A nanobody against a cyanobacterial toxin-antitoxin repressor

A histidine, set just before a proline in a surface loop, was the most distinctive residue of the site explored here. Beside that loop lay strands bearing both hydrophobic and positively charged side chains. The target was a protein from Cyanobacteriota annotated as the cytotoxic translational repressor of a toxin-antitoxin stability system, and the binder was a nanobody of 118 residues. Every structure and binding effect described here was computed, and none was measured.

Target sequence: MILEARYSRSFLLDLRQLDRASFERVYEFVFFKFMQIERIQELPELHQLGAHPIFYRFRLDNYLVAIQVIGHFVKFLRILPLPDLNEP

Starting nanobody: QVKLEESGGGLVQAGGSLRLSCAASGSISDISSMGWFRQAPGKEREFVADILWEDGSTYYADSVKGRFTIYRDNYKNTVYLQMNSLKPEDTAVYYCNAFIVDELENYWGQGTQVTVSS

Structure prediction before any mutation:
Amino acid sequence: MILEARYSRSFLLDLRQLDRASFERVYEFVFFKFMQIERIQELPELHQLGAHPIFYRFRLDNYLVAIQVIGHFVKFLRILPLPDLNEP
Amino acid sequence: QVKLEESGGGLVQAGGSLRLSCAASGSISDISSMGWFRQAPGKEREFVADILWEDGSTYYADSVKGRFTIYRDNYKNTVYLQMNSLKPEDTAVYYCNAFIVDELENYWGQGTQVTVSS
């Protein structure tokens, strides 16, 4: 099954707020490396948000990325900083 | 903080219809989606339907697809669940949910009872 990415306006605004190095790493993953993923379970540290069956977050670099998953569509919603949790 | 208030539950015969409403107040500009979950006695809370606030896209559990419709009021921060062709297995407490992606948090209403008799 081929996943199909969509991007919310809020996600694109978050992306523009990143420093240059973070922008380049997140951009490369989201727009290029993600296209090689066949299942969302391949996403690093993927977690369902509460009991909600369509909202997840995963870790990318020093950020959490929130997504909505419906069928084969993955909509990128937000990029959130990681520091509210103790980093490993 | 977001506060959610459900209404519209009740008793209905199988094959009947009900419309649930959920009004949001508080920090409502931060809401990413609103939806409905349900919980029957002795069972886990299960997803029913969701509507994404940004673009109005909807998603339904397979068990209600074609029978239930989620929609929102453009002038109020209210989401509705139109439930048609109700079955006894739809009997549950229905909970409104609001998801705020910025907080990675879910907010829940108090629940409204829907009872479908044979």

Residues are numbered sequentially along each chain, without an antibody numbering scheme. Each candidate carried one swap in the nanobody and was compared with the template, meaning the best design up to that point.

1. The first candidate carried Y59->K in CDR2. The starting nanobody could not be placed reliably on the target, so Y59 had no known partners. Predicted affinity fell, and the swap was dropped. The lysine version had no dependable placement either, leaving no contacts to explain the cost of trading an aromatic ring for a flexible, charged chain.

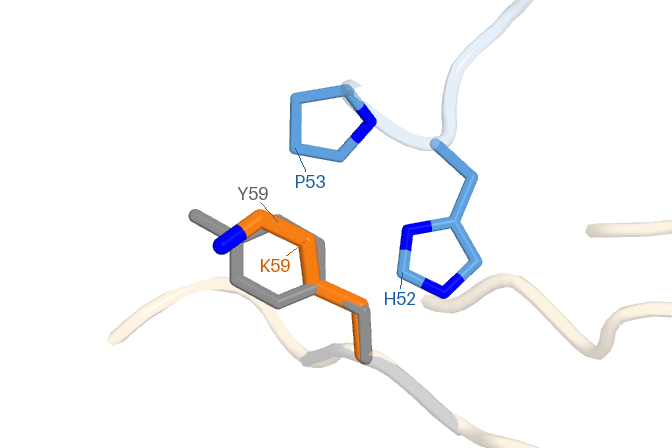
Y59->K near target H52 and P53, with the old binder laid onto the new pose; in the close-ups the old side chain is gray, the new one orange and the target's residues blue. In every panel, a dashed line is a polar contact in that particular model; a bond that most other predictions lack is treated as absent in the text.

2. L52->Q, also in CDR2, put a polar amide in place of a leucine whose partners were likewise unknown. This lowered predicted affinity, and the starting design remained the template. The complex was still uncertain, so a preference for hydrophobic character here was only a guess.

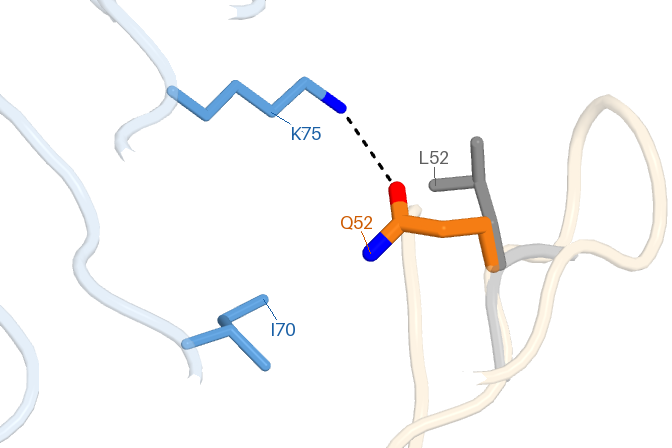
L52->Q near target I70 and K75, with the old binder laid onto the new pose.

3. L52->I kept the size and hydrophobicity of that same unplaced leucine but moved its branch closer to the backbone. Again predicted affinity fell, and leucine stayed. No trustworthy contacts emerged, but since both replacements had lost ground, hydrophobicity alone seemed insufficient to describe what this position needed.

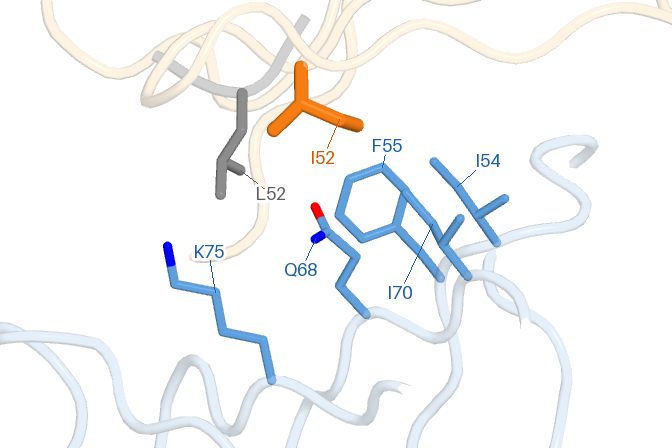
L52->I with target I54, F55, Q68, I70 and K75.

4. N97->H, at the base of CDR3, exchanged an asparagine with no assignable contacts for a larger ring that could also form hydrogen bonds. The candidate came out below the template in predicted affinity and was set aside. Its position on the target was unresolved, so the cause could not be traced.

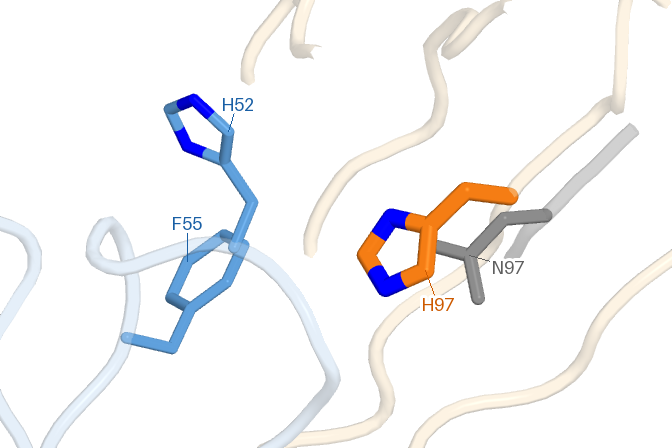
N97->H with target H52 and F55.

5. Y59->R returned to the CDR2 tyrosine, still without defined partners, and offered it a flat, positively charged group. Predicted affinity declined, so tyrosine was retained. Arginine gave no reliable complex. With lysine and arginine both disfavored, either the lost ring or the added charge might have been responsible.

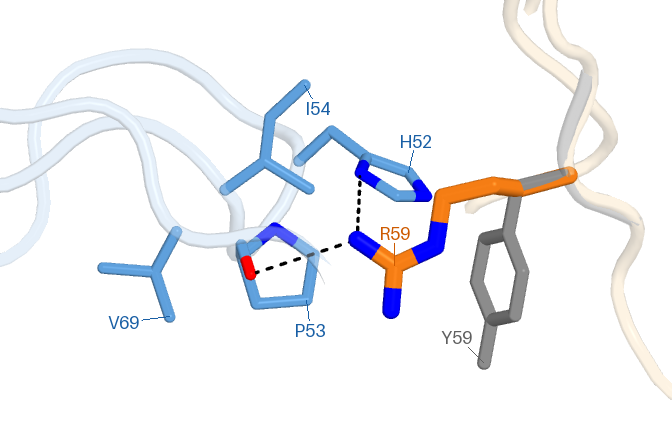
Y59->R near target H52, P53, I54 and V69, with the old binder laid onto the new pose.

6. N106->S shortened a polar side chain late in CDR3, where the asparagine had no established contacts. Predicted affinity rose, and this candidate became the template. The nanobody now settled into a credible position, with S106 just grazing target H52. So faint a contact hardly explained the gain, but the smaller residue may have let CDR3 sit closer to the target's histidine loop.

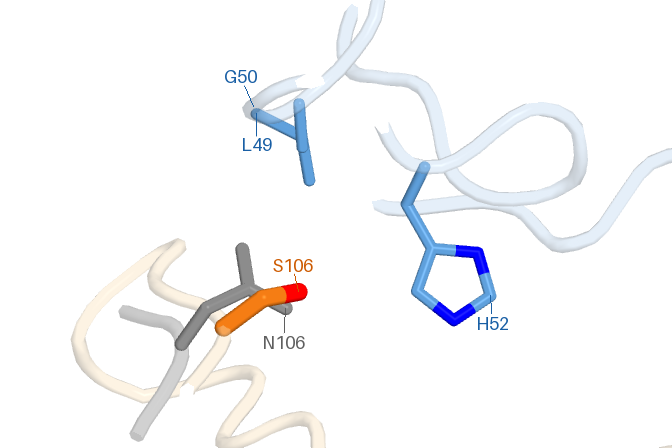
N106->S with target L49, G50 and H52.

7. N97->H was tried again, this time on the template containing S106, where N97 formed a hydrogen bond to target H52. There was a steep fall in predicted affinity, and the swap was rejected. The modelled complex became uncertain once more. Histidine had now fared poorly in both backgrounds, suggesting that its ring was too bulky for this position or could not reproduce the amide's bonding geometry.

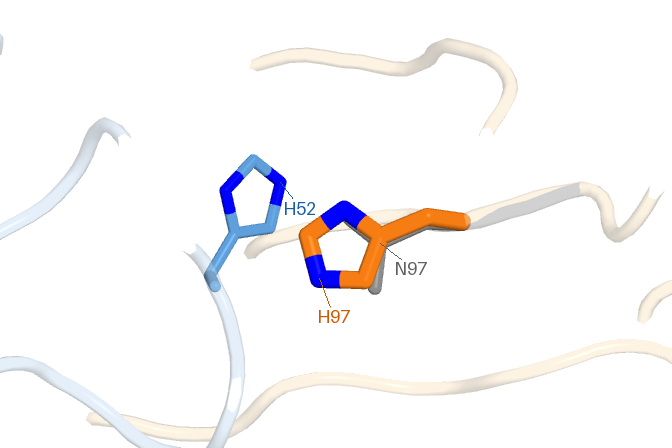
N97->H beside target H52, with the variant laid onto the earlier design's pose.

8. V101->I added one carbon to a CDR3 valine that rested against target R78. Predicted affinity rose sharply, and isoleucine joined S106 in the template. I101 kept the contact with R78 and also reached target L77, probably covering more of the nonpolar surface that a leucine and an arginine's stem provide. The wider interface shifted too. Nanobody Y59 met target I54, while nanobody F37, D50 and L52 lost their contacts with target P53, I54 and K75, respectively.

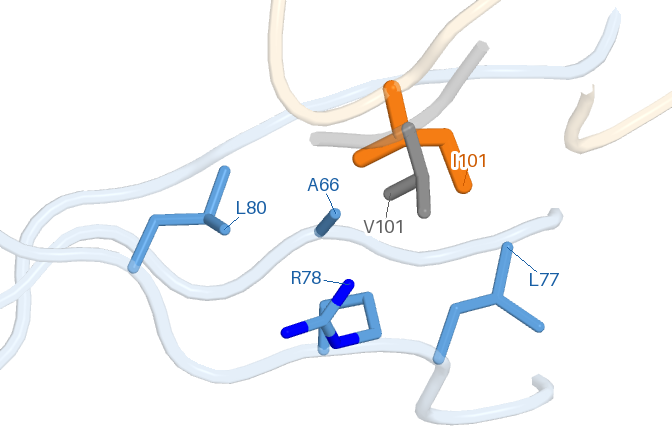
V101->I with target A66, L77, R78 and L80.

9. I101->L changed only the branching of the side chain that lay against target L77 and R78. Predicted affinity dropped a long way, so isoleucine stayed. Leucine touched target A66 and L77 but no longer R78. Elsewhere, nanobody D50 gained contact with target I54 and lost its hydrogen bond to target H52. Valine and isoleucine both branch next to the backbone and both had met R78, so the spot seemed to favor that shape, with isoleucine supplying extra reach.

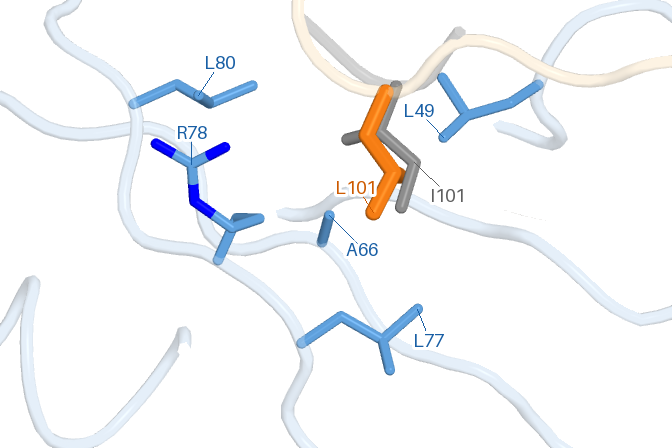
I101->L with target L49, A66, L77, R78 and L80.

10. L52->Y introduced an aromatic ring where the nanobody's leucine leaned on target F55. Predicted affinity was essentially unchanged, and the template kept leucine. Tyrosine preserved the F55 contact and extended to target L77, while the hydrogen bond to target H52 passed from nanobody D50 to N97. There was apparently room for a larger side chain, but its extra contact brought no net benefit.

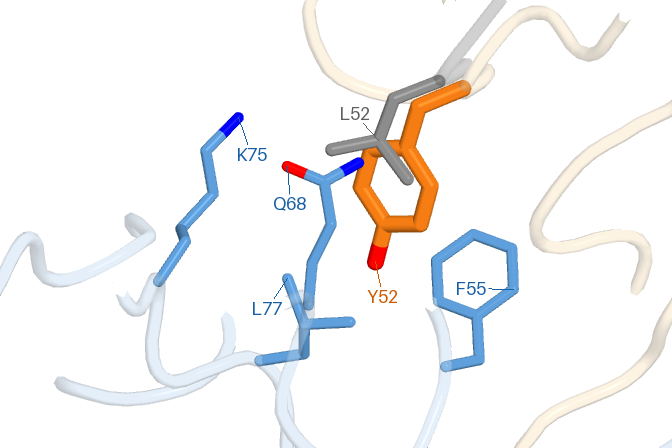
L52->Y with target F55, Q68, K75 and L77.

11. E54->Y replaced a CDR2 glutamate that formed hydrogen bonds to the backbone of target R9 and S10 and to the S10 side chain. The candidate suffered a large fall in predicted affinity and was discarded. It could no longer be placed with confidence. A carboxylate is well suited to accepting hydrogen bonds from backbone amides and a serine hydroxyl near the start of a helix, and a bulky, neutral tyrosine probably could not take over that anchoring role.

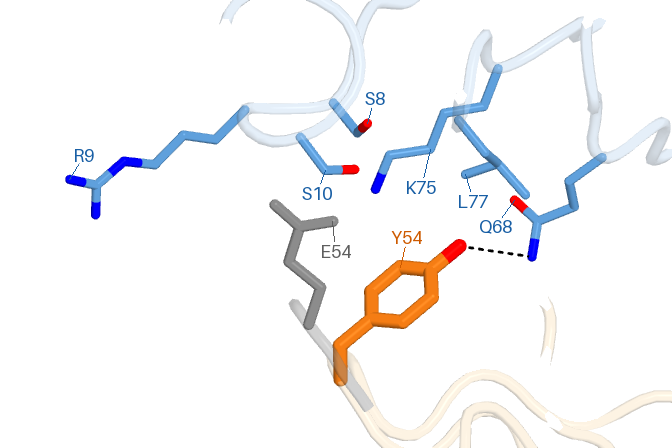
E54->Y with target S8, R9, S10, Q68, K75 and L77.

12. F99->L substituted a smaller aliphatic side chain for a CDR3 phenylalanine nestled against target L49 and F55. Predicted affinity climbed markedly, making this the new template. Leucine kept the same partners, and the gains appeared around it: nanobody F37 regained target P53, and nanobody D50 came up against target I54 and F55. The rigid ring may have been propping the surfaces apart, whereas leucine could serve the same hydrophobic patch and let its neighbors close in.

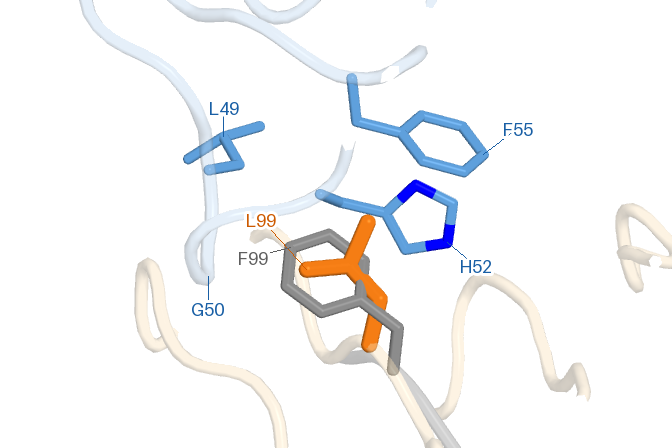
F99->L with target L49, G50, H52 and F55.

13. D102->T removed a CDR3 carboxylate that formed a salt bridge with target R78. Predicted affinity held about level, and aspartate was retained. T102 and nanobody L104 both made contact with target L80. Meanwhile, nanobody D50 parted from target I54, and the hydrogen bonds from nanobody S57 to target K75 and from S106 to the backbone of target G50 disappeared. The new packing may have offset these losses, or the salt bridge may have been worth little.

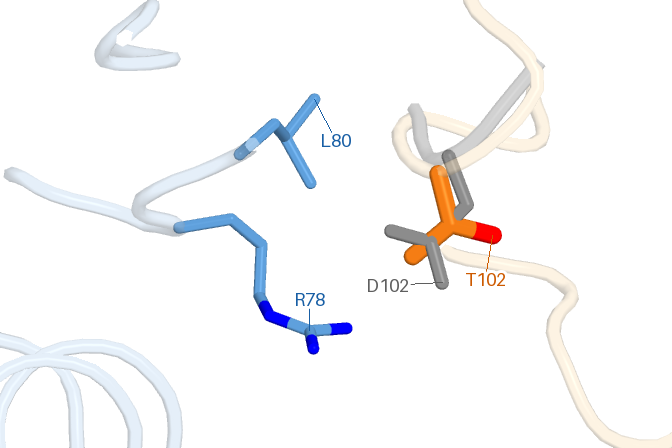
D102->T with target R78 and L80.

14. D50->Y enlarged a nanobody aspartate that formed a hydrogen bond to target H52 and lay against H52, I54 and F55. Predicted affinity fell heavily, and the template stood. Tyrosine still touched H52 and F55 but gave up the hydrogen bond and the I54 contact, a loss that new contacts between nanobody E54 and target R9 did not repay. Candidate 10 had shed the same bond without harm, although N97 stepped in there. The likely problem here was a large ring in tight quarters, together with the absence of a substitute bond.

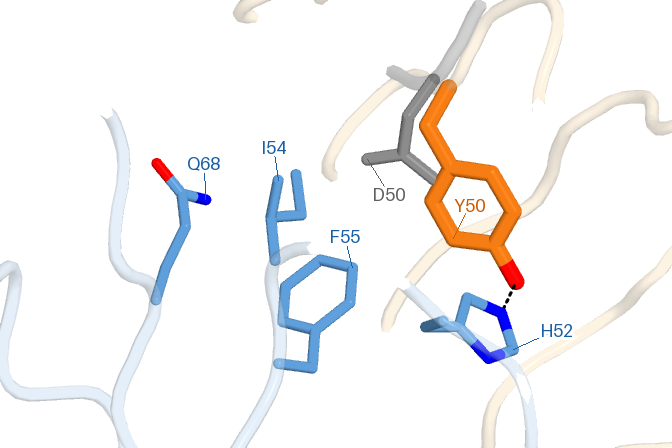
D50->Y with target H52, I54, F55 and Q68.

15. S106->D placed a charge where serine sat against target G50 and formed a hydrogen bond to its backbone. Little happened to predicted affinity, so serine remained. Aspartate stayed against G50 but bonded to the backbone of target A51 instead. Nanobody F37 and W108 gained contact with A51, and N97 with target H52, while the F37 contact with target P53 and the S57 bond to target K75 were lost. This looked like an even exchange. Because aspartate is about as large as the original asparagine, size alone was probably not the whole story at this position, though the template had changed in between.

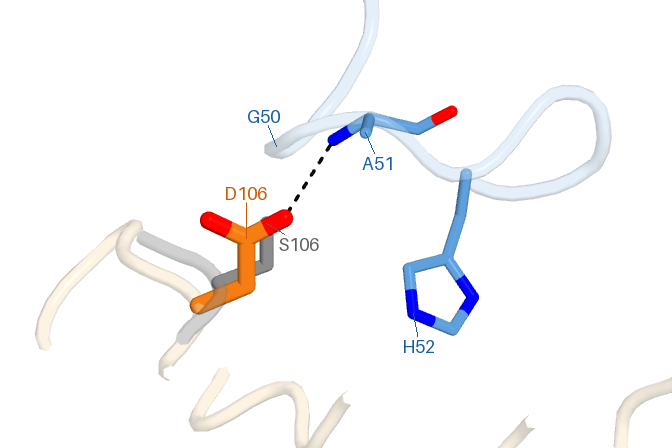
S106->D with target G50, A51 and H52.

16. D102->R reversed the charge of the nanobody residue paired with target R78. Predicted affinity stayed roughly where it was, and the swap was not adopted. The new arginine lay close to R78 despite their like charges, and nanobody S106 no longer rested against target G50. With negative, neutral and positive residues all faring similarly, the salt bridge appeared to contribute little, perhaps because water screened the charges there.

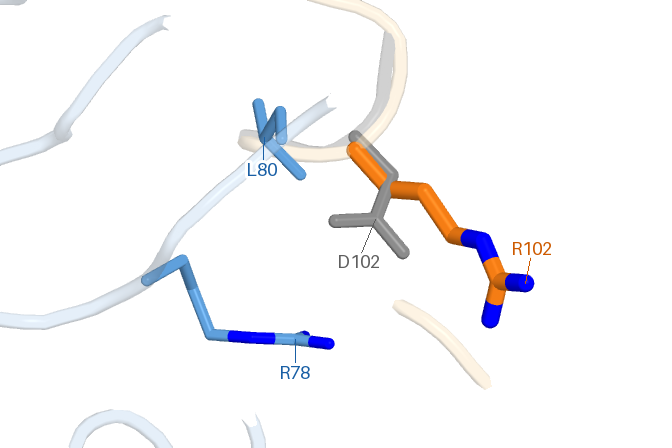
D102->R with target R78 and L80.

17. E54->H altered the nanobody glutamate that, in this template, lay against target S10 and formed hydrogen bonds to its backbone and side chain. The result was a severe drop in predicted affinity, and glutamate was kept. Histidine made no lasting contact with the target. Like tyrosine, it offered a ring in place of a flexible, negatively charged arm, which strengthened the inference that this helix favored a carboxylate.

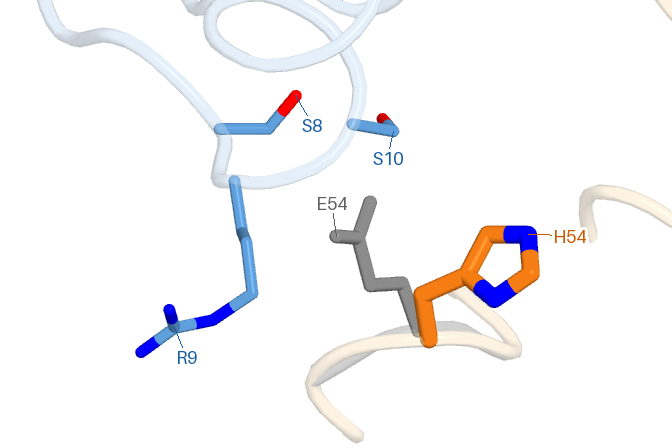
E54->H with target S8, R9 and S10.

The best design overall was candidate 12, which combined F99->L/V101->I/N106->S, all in CDR3. Its predicted affinity was far above that of the starting nanobody, and its interface was modelled with confidence.

Final nanobody: QVKLEESGGGLVQAGGSLRLSCAASGSISDISSMGWFRQAPGKEREFVADILWEDGSTYYADSVKGRFTIYRDNYKNTVYLQMNSLKPEDTAVYYCNALIIDELESYWGQGTQVTVSS

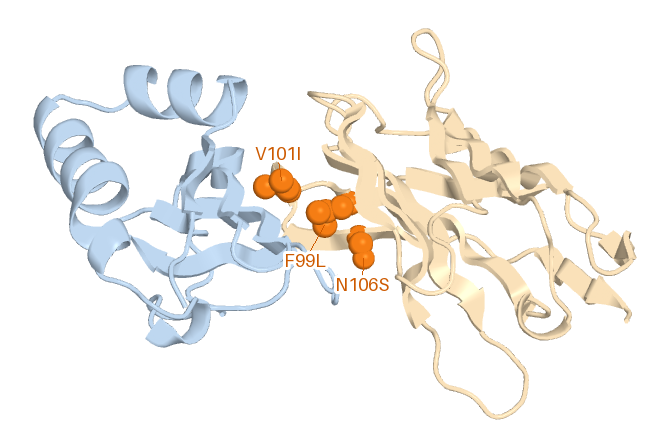
The whole final complex, with the target in pale blue, the binder in pale orange and the side chains that differ from the start as orange spheres.

For this target, the predictions favored closely fitted aliphatic side chains in CDR3: leucine at nanobody position 99, against target L49 and F55, and isoleucine at 101, against target A66, L77 and R78. They also favored two acidic residues in CDR2, with E54 bonded to target S10 and the compact D50 bonded to target H52. Beside target G50, position 106 did well with a short polar residue that could bond to the loop's backbone, either serine or aspartate.

Other nanobody residues completed the modelled interface. Framework F37 and F47 covered target H52 and P53, S33 and L52 met target F55, Y59 lay on target I54 and I70, and L104 touched target L49 and L64. Nanobody D55 and S57 engaged target K75. Of these, only positions 52 and 59 were varied, and 52 accepted tyrosine as well as leucine. Position 102 was largely indifferent to charge, despite its salt bridge to target R78.

The predictions argued most strongly against the rings tried at nanobody positions 50, 54 and 97, phenylalanine at 99, and leucine at 101. They also disfavored positive charge at 59 and glutamine or isoleucine at 52, although those comparisons were made before the binder had a reliable placement. Overall, they favored side chains of the right shape and well-placed hydrogen-bond acceptors over added bulk.